Researcher: An alanine in a loop of the target meets the starting antibody through both backbone and side chain. The target is an MbcA/ParS/Xre antitoxin family protein from Burkholderiales: MLNSRDPKKEQLAALRAEVVRMVAESGNPEGFDPDSWLQQWLSSPNPALGNRQPDSLLDSPDGFQDVLDVLRSMQSGAYR

The starting Fv is: VH: DVQLQESGPSLVKPSQTLSLTCSVTGDPSSVVPLSWIRKFPGNRLEYMGYVNSDGNTDYNPSLKSRISITRDTSKNQYYLDLNSVTTEDTATYYCANGSFSYWGQGTLVTVSA VL: DIVLTQSPATLSVTPGNSVSLSCRASQSIFKFLHWYQQKSHESPRLLIKYASRLMSGIPSRFSGSGSGTDFTLSINSVETEDFGMYFCQQVASLPLTFGGGTKLEIK

A model of the two together, with the target as the first chain:
């Protein structure tokens, strides 16, 4: 059912926006494809998430927050 | 809610295999990958390894030749086998979920002649 | 393996005073560090994820900071129930590793 994924669509859009923001703040956004990068990152097991795939965690608020924290932690110097 | 509980023998002789079970109650989908951790006398914690939902494992290299972590999805149970134990394997053994937000109560295993 | 060095090994404090516990990593782990409390005869209790995210149900007097290799757990106005062991854990790469712990005890 295509409509069963609407809440996940908002979370994916938020993650995409965060990736775009972090790359812009790193100073080298030219040629970067946030959709392609995010797709691959979301499907890759991550030790910081207990070796779970990030996309498997997006169905709950706590899981989404963990994914967002991990994503932001990769760019922890971006706010400096 | 998820609850984890370790069970198994409290005393094992040197050279034998230490075998423990982690029993999971509650939502089983929130447990995997399931990890084993041990705490030695003197308060040193050691990550031993995990098993994930598709049965793939990763083991601490310090234990790789001696450790096996397995699961029985129909029973919602996870198993630790540690071969050829010595007195240095005396520790409290814990299982924990993938986010480390749920831990079992721990079980003390003493390795002694 | 990534080594985590916690200091001091023991920290004596009068309740009401504030303390800071240090955890240093042998290489950058970004913010991929968790903090745990463990009291006698209990399992570890996750206090803080990812260096600074306080877990639900943990008192706000606990906080975490740091990134890279140098991390701090702070407890403002220590209470009697806070005494026990504190461990840091890195979750940046396998095998996951823990620090040696800091014992927080009454002065």
């Amino acid at each position: 059912m295509l409509n069963s994924r609407d809440p996940k669509k908002e979370q994916l859009a938020a993650l995409r926006a965060e990736v775009v923001r972090m790359v812009a703040e790193s100073g080298n956004p030219e040629g970067f494809d946030p959709d392609s990068w995010l797709q691959q990152w979301l499907s890759s097991p991550n030790p910081a998430l207990g070796n779970r795939q990030p996309d498997s965690l997006l169905d709950s608020p706590d899981g989404f927050q963990d994914v967002l924290d991990v994503l932001r932690s990769m760019q922890s110097g971006a706010y400096r | 809610d998820v609850q984890l509980q370790e069970s198994g023998p409290s005393l094992v002789k040197p050279s034998q295999t230490l075998s423990l079970t982690c029993s999971v109650t509650g939502d089983p989908s929130s447990v995997v990958p399931l990890s084993w951790i041990r705490k030695f006398p003197g308060n040193r914690l050691e990550y031993m390894g995990y098993v994930n939902s598709d049965g793939n494992t990763d083991y601490n290299p310090s234990l790789k030749s001696r450790i096996s972590i397995t699961r029985d999805t129909s029973k919602n149970q996870y198993y630790l086998d540690l071969n050829s134990v010595t007195t240095e394997d005396t520790a409290t053994y814990y299982c924990a979920n993938g986010s480390f937000s749920y831990w079992g109560q721990g079980t003390l295993v003493t390795v002694s002649a | 393996d990534i080594v985590l060095t916690q200091s001091p090994a023991t920290l004596s404090v009068t309740p009401g005073n504030s303390v800071s516990l240090s955890c240093r990593a042998s290489q950058s782990i970004f913010k991929f560090l968790h903090w745990y409390q463990q009291k006698s005869h209990e399992s570890p209790r996750l206090l803080i994820k990812y260096a600074s995210r306080l877990m639900s149900g943990i008192p706000s007097r606990f906080s975490g900071s740091g990134s890279g290799t140098d991390f701090t757990l702070s407890i403002n106005s220590v209470e009697t129930e806070d005494f026990g062991m504190y461990f840091c854990q890195q979750v940046a790469s396998l095998p996951l590793t823990f620090g040696g712990g800091t014992k927080l005890e009454i002065k």

Modeller: That alanine is A48, and the site spans its loop and the helix carrying D66, D69, V70 and S73. All structures here are predicted, and every verdict on binding is computed from them rather than measured. H: and L: mark the antibody's heavy and light chains, each numbered sequentially; unprefixed residues are the target's.

Researcher: What about F to I at position L:32 with Y to N at position L:50?

Modeller: L:F32 rests on A48, V70 and S73, while L:Y50 hydrogen-bonds to the A48 backbone and lies against D66, D69 and V70. Predicted affinity falls sharply. No reliable pose emerges, perhaps because shrinking both rings uncovers the A48–V70 patch.

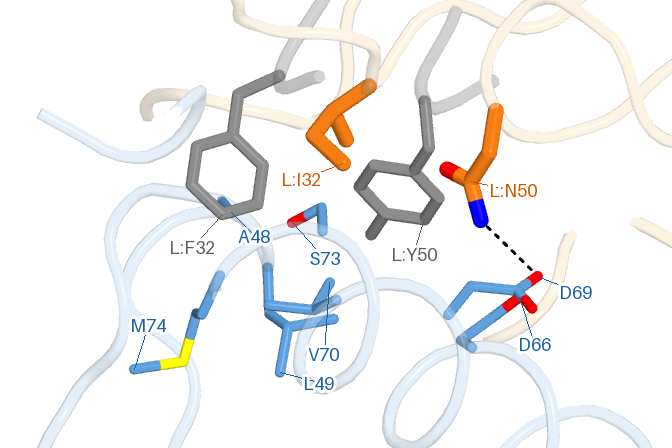
The L:32 F to I and L:50 Y to N changes near A48 and V70, with old side chains gray, new ones orange and target residues blue. Here and below, any dashes link polar atoms that lie close in one sampled model; a bond that most other predictions lack is treated as absent in the text.

Researcher: And K to D at position L:49 with R to Y at position L:53?

Modeller: Framework residue L:K49 forms a salt bridge with D66; L:R53 pairs with D66 and D69 and bonds to the Q65 backbone. The mutant comes out behind in the prediction. Its placement is uncertain, plausibly because an acid replaces the positive charges facing those aspartates.

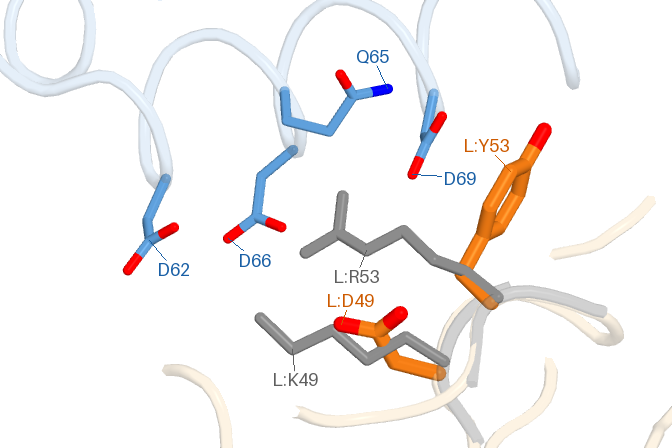
L:49 K to D and L:53 R to Y near D66 and D69, overlaid on the parent's pose.

Researcher: How about V to F at position H:32 and F to M at position L:32?

Modeller: H:V32 grazes R52, and L:F32 covers A48, V70 and S73. Predicted affinity drops steeply. Without a dependable pose, neither change can be singled out.

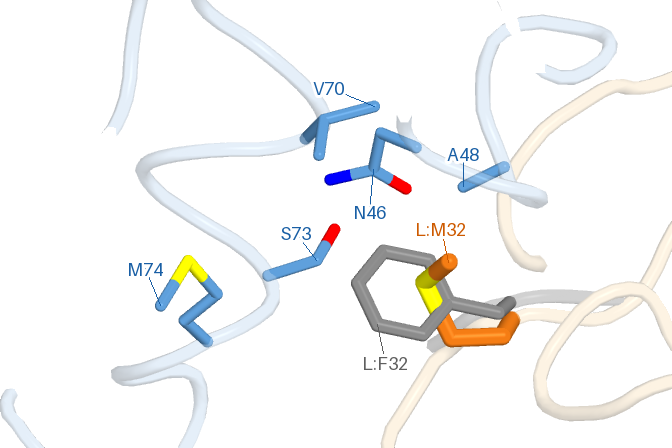
L:32 F to M near A48, V70 and S73, overlaid on the parent's pose.

Researcher: Take S to N at position H:101 with F to L at position L:32.

Modeller: H:S101 has no lasting contact; L:F32 sits on that same patch. This mutant comes out far ahead in the prediction and becomes the parent. L:L32 keeps the ring's partners, L:F30 gains S73, and L:L94 gains P47. Leucine may let neighbouring loops settle closer, though H:N101, still without steady contact, could contribute indirectly.

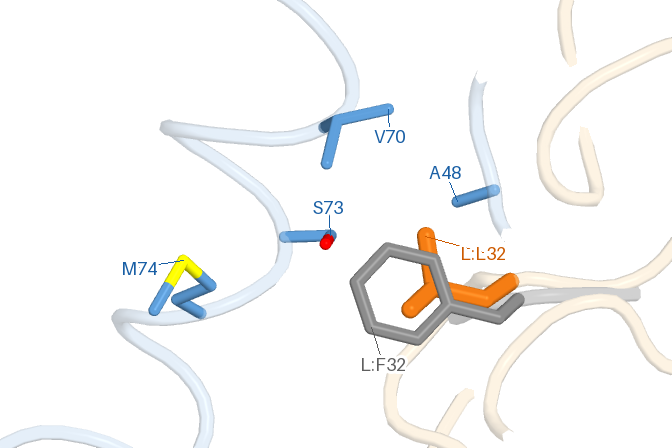
L:32 F to L beside A48, V70 and S73.

Researcher: What of F to T at position L:30 and Y to W at position L:50?

Modeller: L:F30 leans on S73, and L:Y50 links the A48 backbone to the helix. Predicted affinity falls. L:T30 bonds to the S73 backbone and L:W50 keeps the A48 bond, but L:L32 loses V70 and S73, and L:R53 its Q65 bond. The larger ring may displace its neighbours.

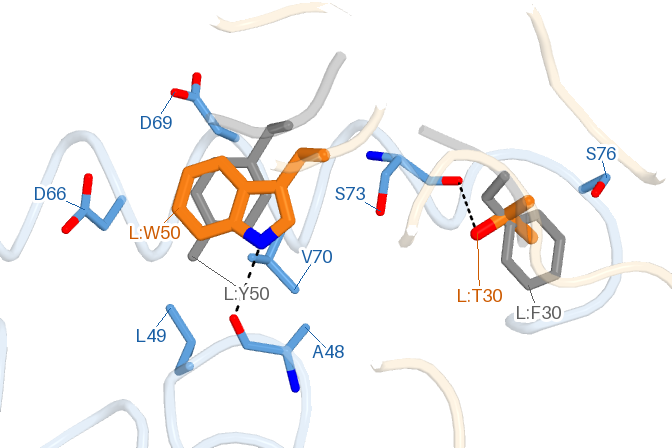
L:30 F to T and L:50 Y to W near A48, V70 and S73.

Researcher: Consider S to T at position H:99 with L to R at position L:32.

Modeller: H:S99 brushes R52, and L:L32 contacts A48, V70 and S73. The prediction puts the mutant behind. H:T99 skims D66; L:R32 bonds to S73 but leaves V70, and L:L94 loses P47. A charged side chain probably suits this nonpolar patch poorly.

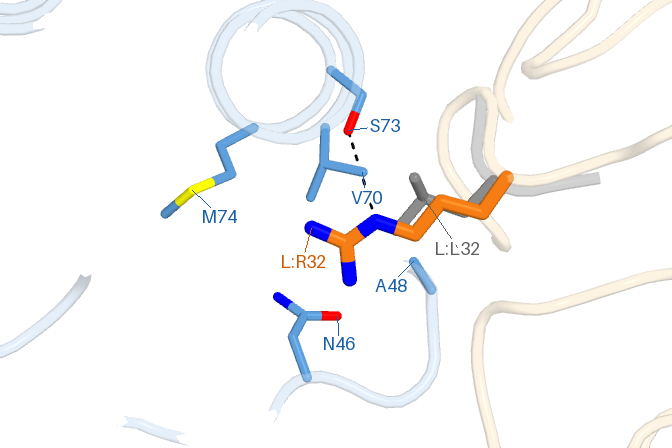
L:32 L to R beside A48, V70 and S73.

Researcher: And Y to R at position H:50 with L to I at position L:94?

Modeller: H:Y50 lies against N51, and L:L94 against P47. Predicted affinity goes down. H:R50 reaches G50 as well as N51, while L:I94 has no steady contact. Losing P47 may matter, but the changes are not separated.

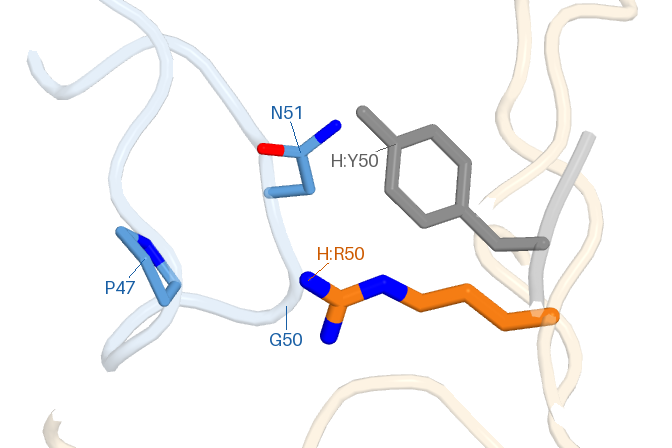
H:50 Y to R near G50 and N51.

Researcher: What about P to F at position H:33 and R to E at position L:53?

Modeller: H:P33 nestles against G50, N51 and R52; L:R53 pairs with D66 and D69. The mutant lands far behind in the prediction. It finds no convincing pose. The aspartates would likely repel glutamate, and phenylalanine may crowd the loop.

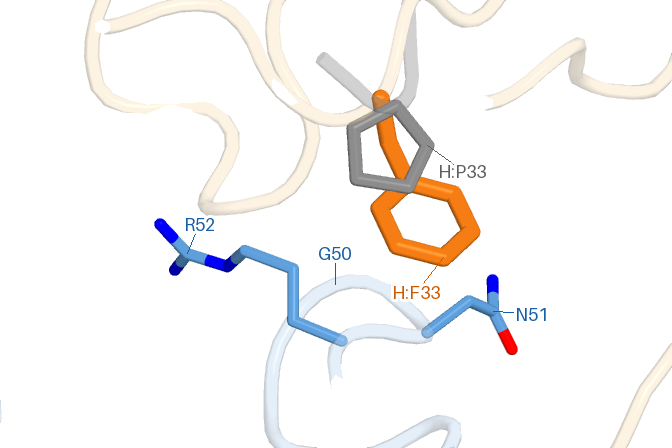
H:33 P to F near G50, N51 and R52, overlaid on the parent's pose.

Researcher: How does P to V at position H:33 fare with F to T at position L:30?

Modeller: H:P33 meets G50, N51 and R52, and L:F30 meets S73. Predicted affinity rises, so both changes carry forward. H:V33 touches the loop only lightly, H:V32 settles onto R52, and L:T30 keeps S73. A ring thus seems unnecessary at L:30, which points to tryptophan as the earlier problem.

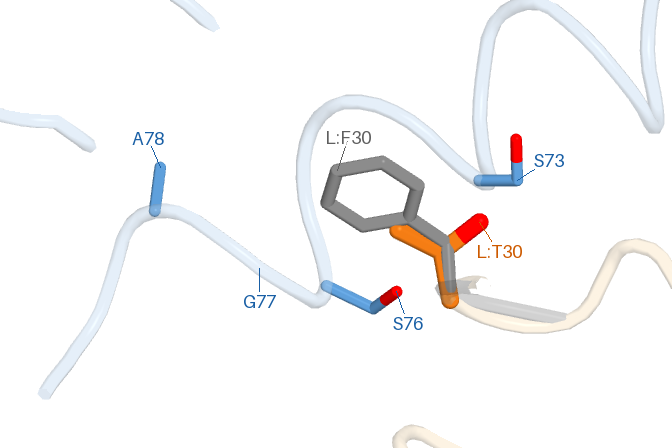
L:30 F to T near S73 and S76.

Researcher: Take V to I at position H:33, T to S at position L:30 and V to A at position L:91.

Modeller: H:V33 skims the loop, L:T30 touches S73, and L:V91 holds A48 through packing and a backbone-to-backbone hydrogen bond. Predicted affinity falls a long way. H:I33 meets N51, L:S30 bonds to the S73 backbone, and L:A91 keeps A48, though H:V32 loses R52. These contacts hardly explain so large a drop.

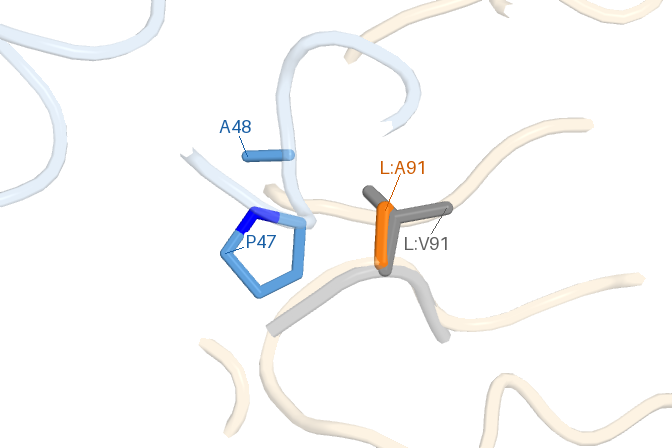
L:91 V to A beside P47 and A48.

Researcher: And R to E at position L:53 with V to F at position L:91?

Modeller: L:R53 engages Q65, D66 and D69, while L:V91 sits against A48. The mutant comes out well behind in the prediction. No trustworthy pose appears, as with the earlier glutamate, which fits charge repulsion; the ring may also crowd A48.

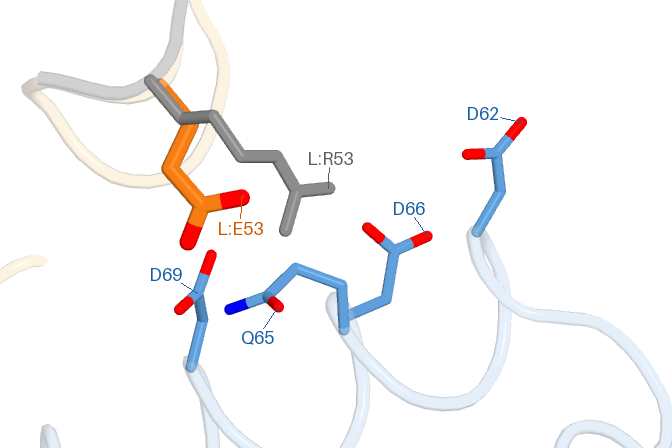
L:53 R to E near D66 and D69, overlaid on the parent's pose.

Researcher: Consider L to Y at position L:32, K to R at position L:49 and S to Y at position L:93.

Modeller: L:L32 covers A48, V70 and S73, L:K49 pairs with D66, and L:S93 grazes P47. Predicted affinity falls heavily. The pose is unresolved. Charge is preserved, so added bulk is a reasonable suspect.

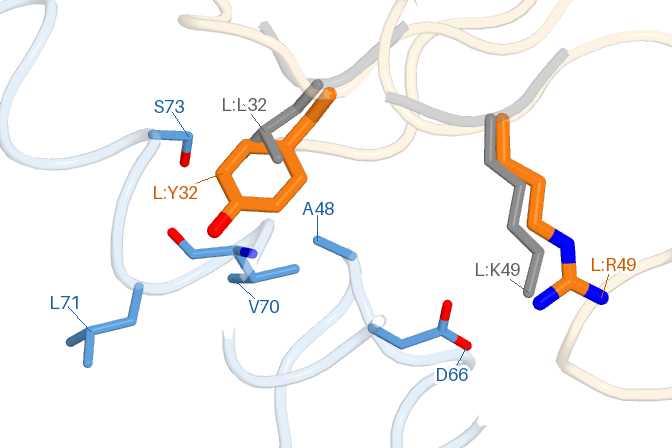
L:32 L to Y and L:49 K to R near A48, D66 and V70, overlaid on the parent's pose.

Researcher: What of V to P at position H:32, F to L at position H:100 and A to I at position L:92?

Modeller: H:V32 rests on R52, H:F100 has no steady partner, and L:A92 brushes P47. The mutant comes out ahead in the prediction and is the new parent. Those positions keep their contact pattern, but H:V33 closes on N51 and framework H:Y47 bonds to it, while L:R53 loses its Q65 bond. Proline may stiffen CDR-H1 helpfully, though its share is unknown.

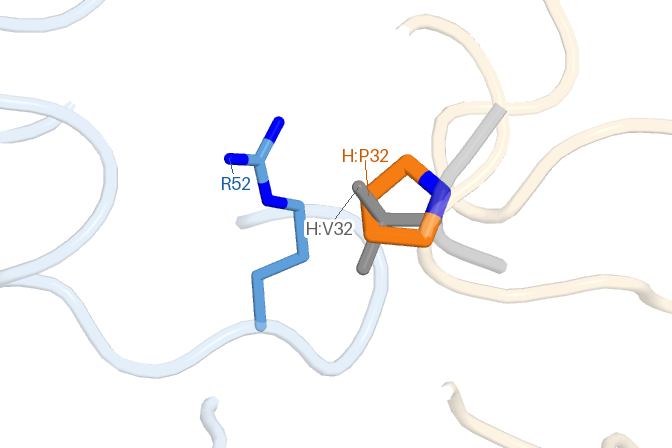
H:32 V to P beside R52.

Researcher: How about V to Y at position H:33, G to N at position H:98 and L to W at position L:94?

Modeller: H:V33 contacts N51, H:G98 skims G50, and L:L94 contacts P47. Predicted affinity declines. H:Y33 and H:N98 bond to the backbones of N51 and G50 respectively, but L:W94 leaves P47 and H:Y47 loses N51. The new bonds may not repay the cost of burying polar groups.

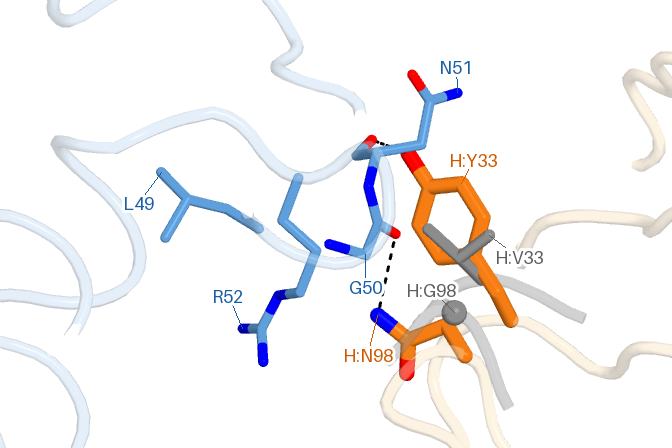
H:33 V to Y and H:98 G to N near G50, N51 and R52.

Researcher: And K to A at position L:31, Y to M at position L:50 and S to T at position L:93?

Modeller: L:K31 grazes S73 and L:S93 grazes P47; L:Y50 bonds to A48 and lines the helix. In the prediction, this mutant falls behind. L:T93 still brushes P47, L:A31 loses contact, and L:M50 keeps only V70, which L:L32 loses. Methionine cannot supply tyrosine's hydrogen bond, a likely cost.

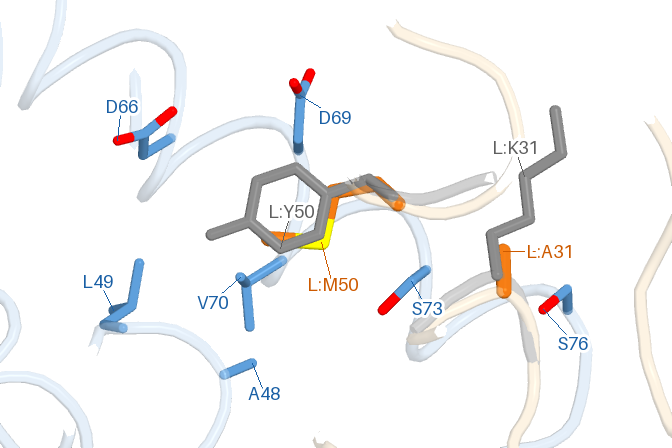
L:50 Y to M and L:31 K to A near A48, V70 and S73.

Researcher: What about Y to N at position H:50 with L to W at position L:94?

Modeller: H:Y50 rests on N51, and L:L94 on P47. Predicted affinity is about level, and the parent stays. H:N50 and H:D58 bond to N51 in place of H:Y47, and L:R53 regains its Q65 bond, possibly offsetting the lost P47 contact.

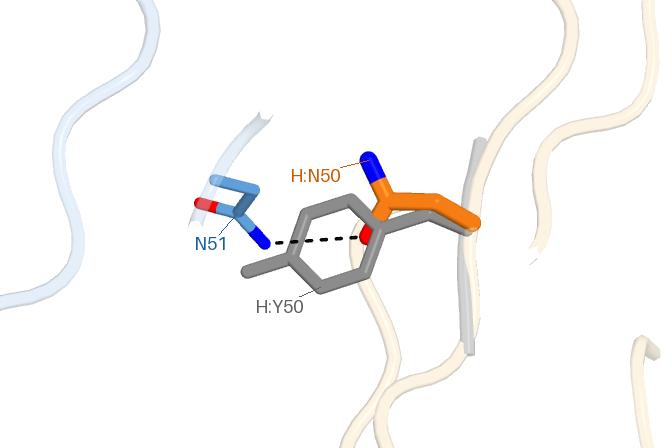
H:50 Y to N beside N51.

Researcher: Which design is best overall?

Modeller: The parent carrying H:P32, H:V33, H:L100, H:N101, L:T30, L:L32 and L:I92 has a confidently modelled interface and comes out far ahead of the start in the prediction: VH: DVQLQESGPSLVKPSQTLSLTCSVTGDPSSVPVLSWIRKFPGNRLEYMGYVNSDGNTDYNPSLKSRISITRDTSKNQYYLDLNSVTTEDTATYYCANGSLNYWGQGTLVTVSA VL: DIVLTQSPATLSVTPGNSVSLSCRASQSITKLLHWYQQKSHESPRLLIKYASRLMSGIPSRFSGSGSGTDFTLSINSVETEDFGMYFCQQVISLPLTFGGGTKLEIK

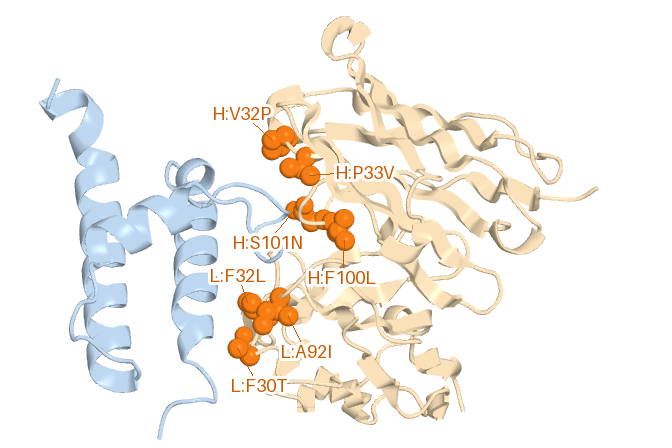
The final complex, with the target pale blue, the binder pale orange and changed side chains as orange spheres.

Researcher: What does this target want from a binder?

Modeller: The predictions favor positive charges at L:49 and L:53 facing D66 and D69, tyrosine at L:50 bonding to the A48 backbone, leucine at L:32 over A48 and V70, and valine at L:91 against A48. Around that core, they favor compact H:P32 and H:V33 by R52 and N51, with a hydrogen-bond partner for N51. Threonine suffices beside S73, and the P47 contact appears negotiable. Since changes come in groups, individual preferences remain inferences, but the predictions argue against acids facing the aspartates, charge at L:32, large rings at H:33 or L:91, and trading close packing for extra hydrogen bonds.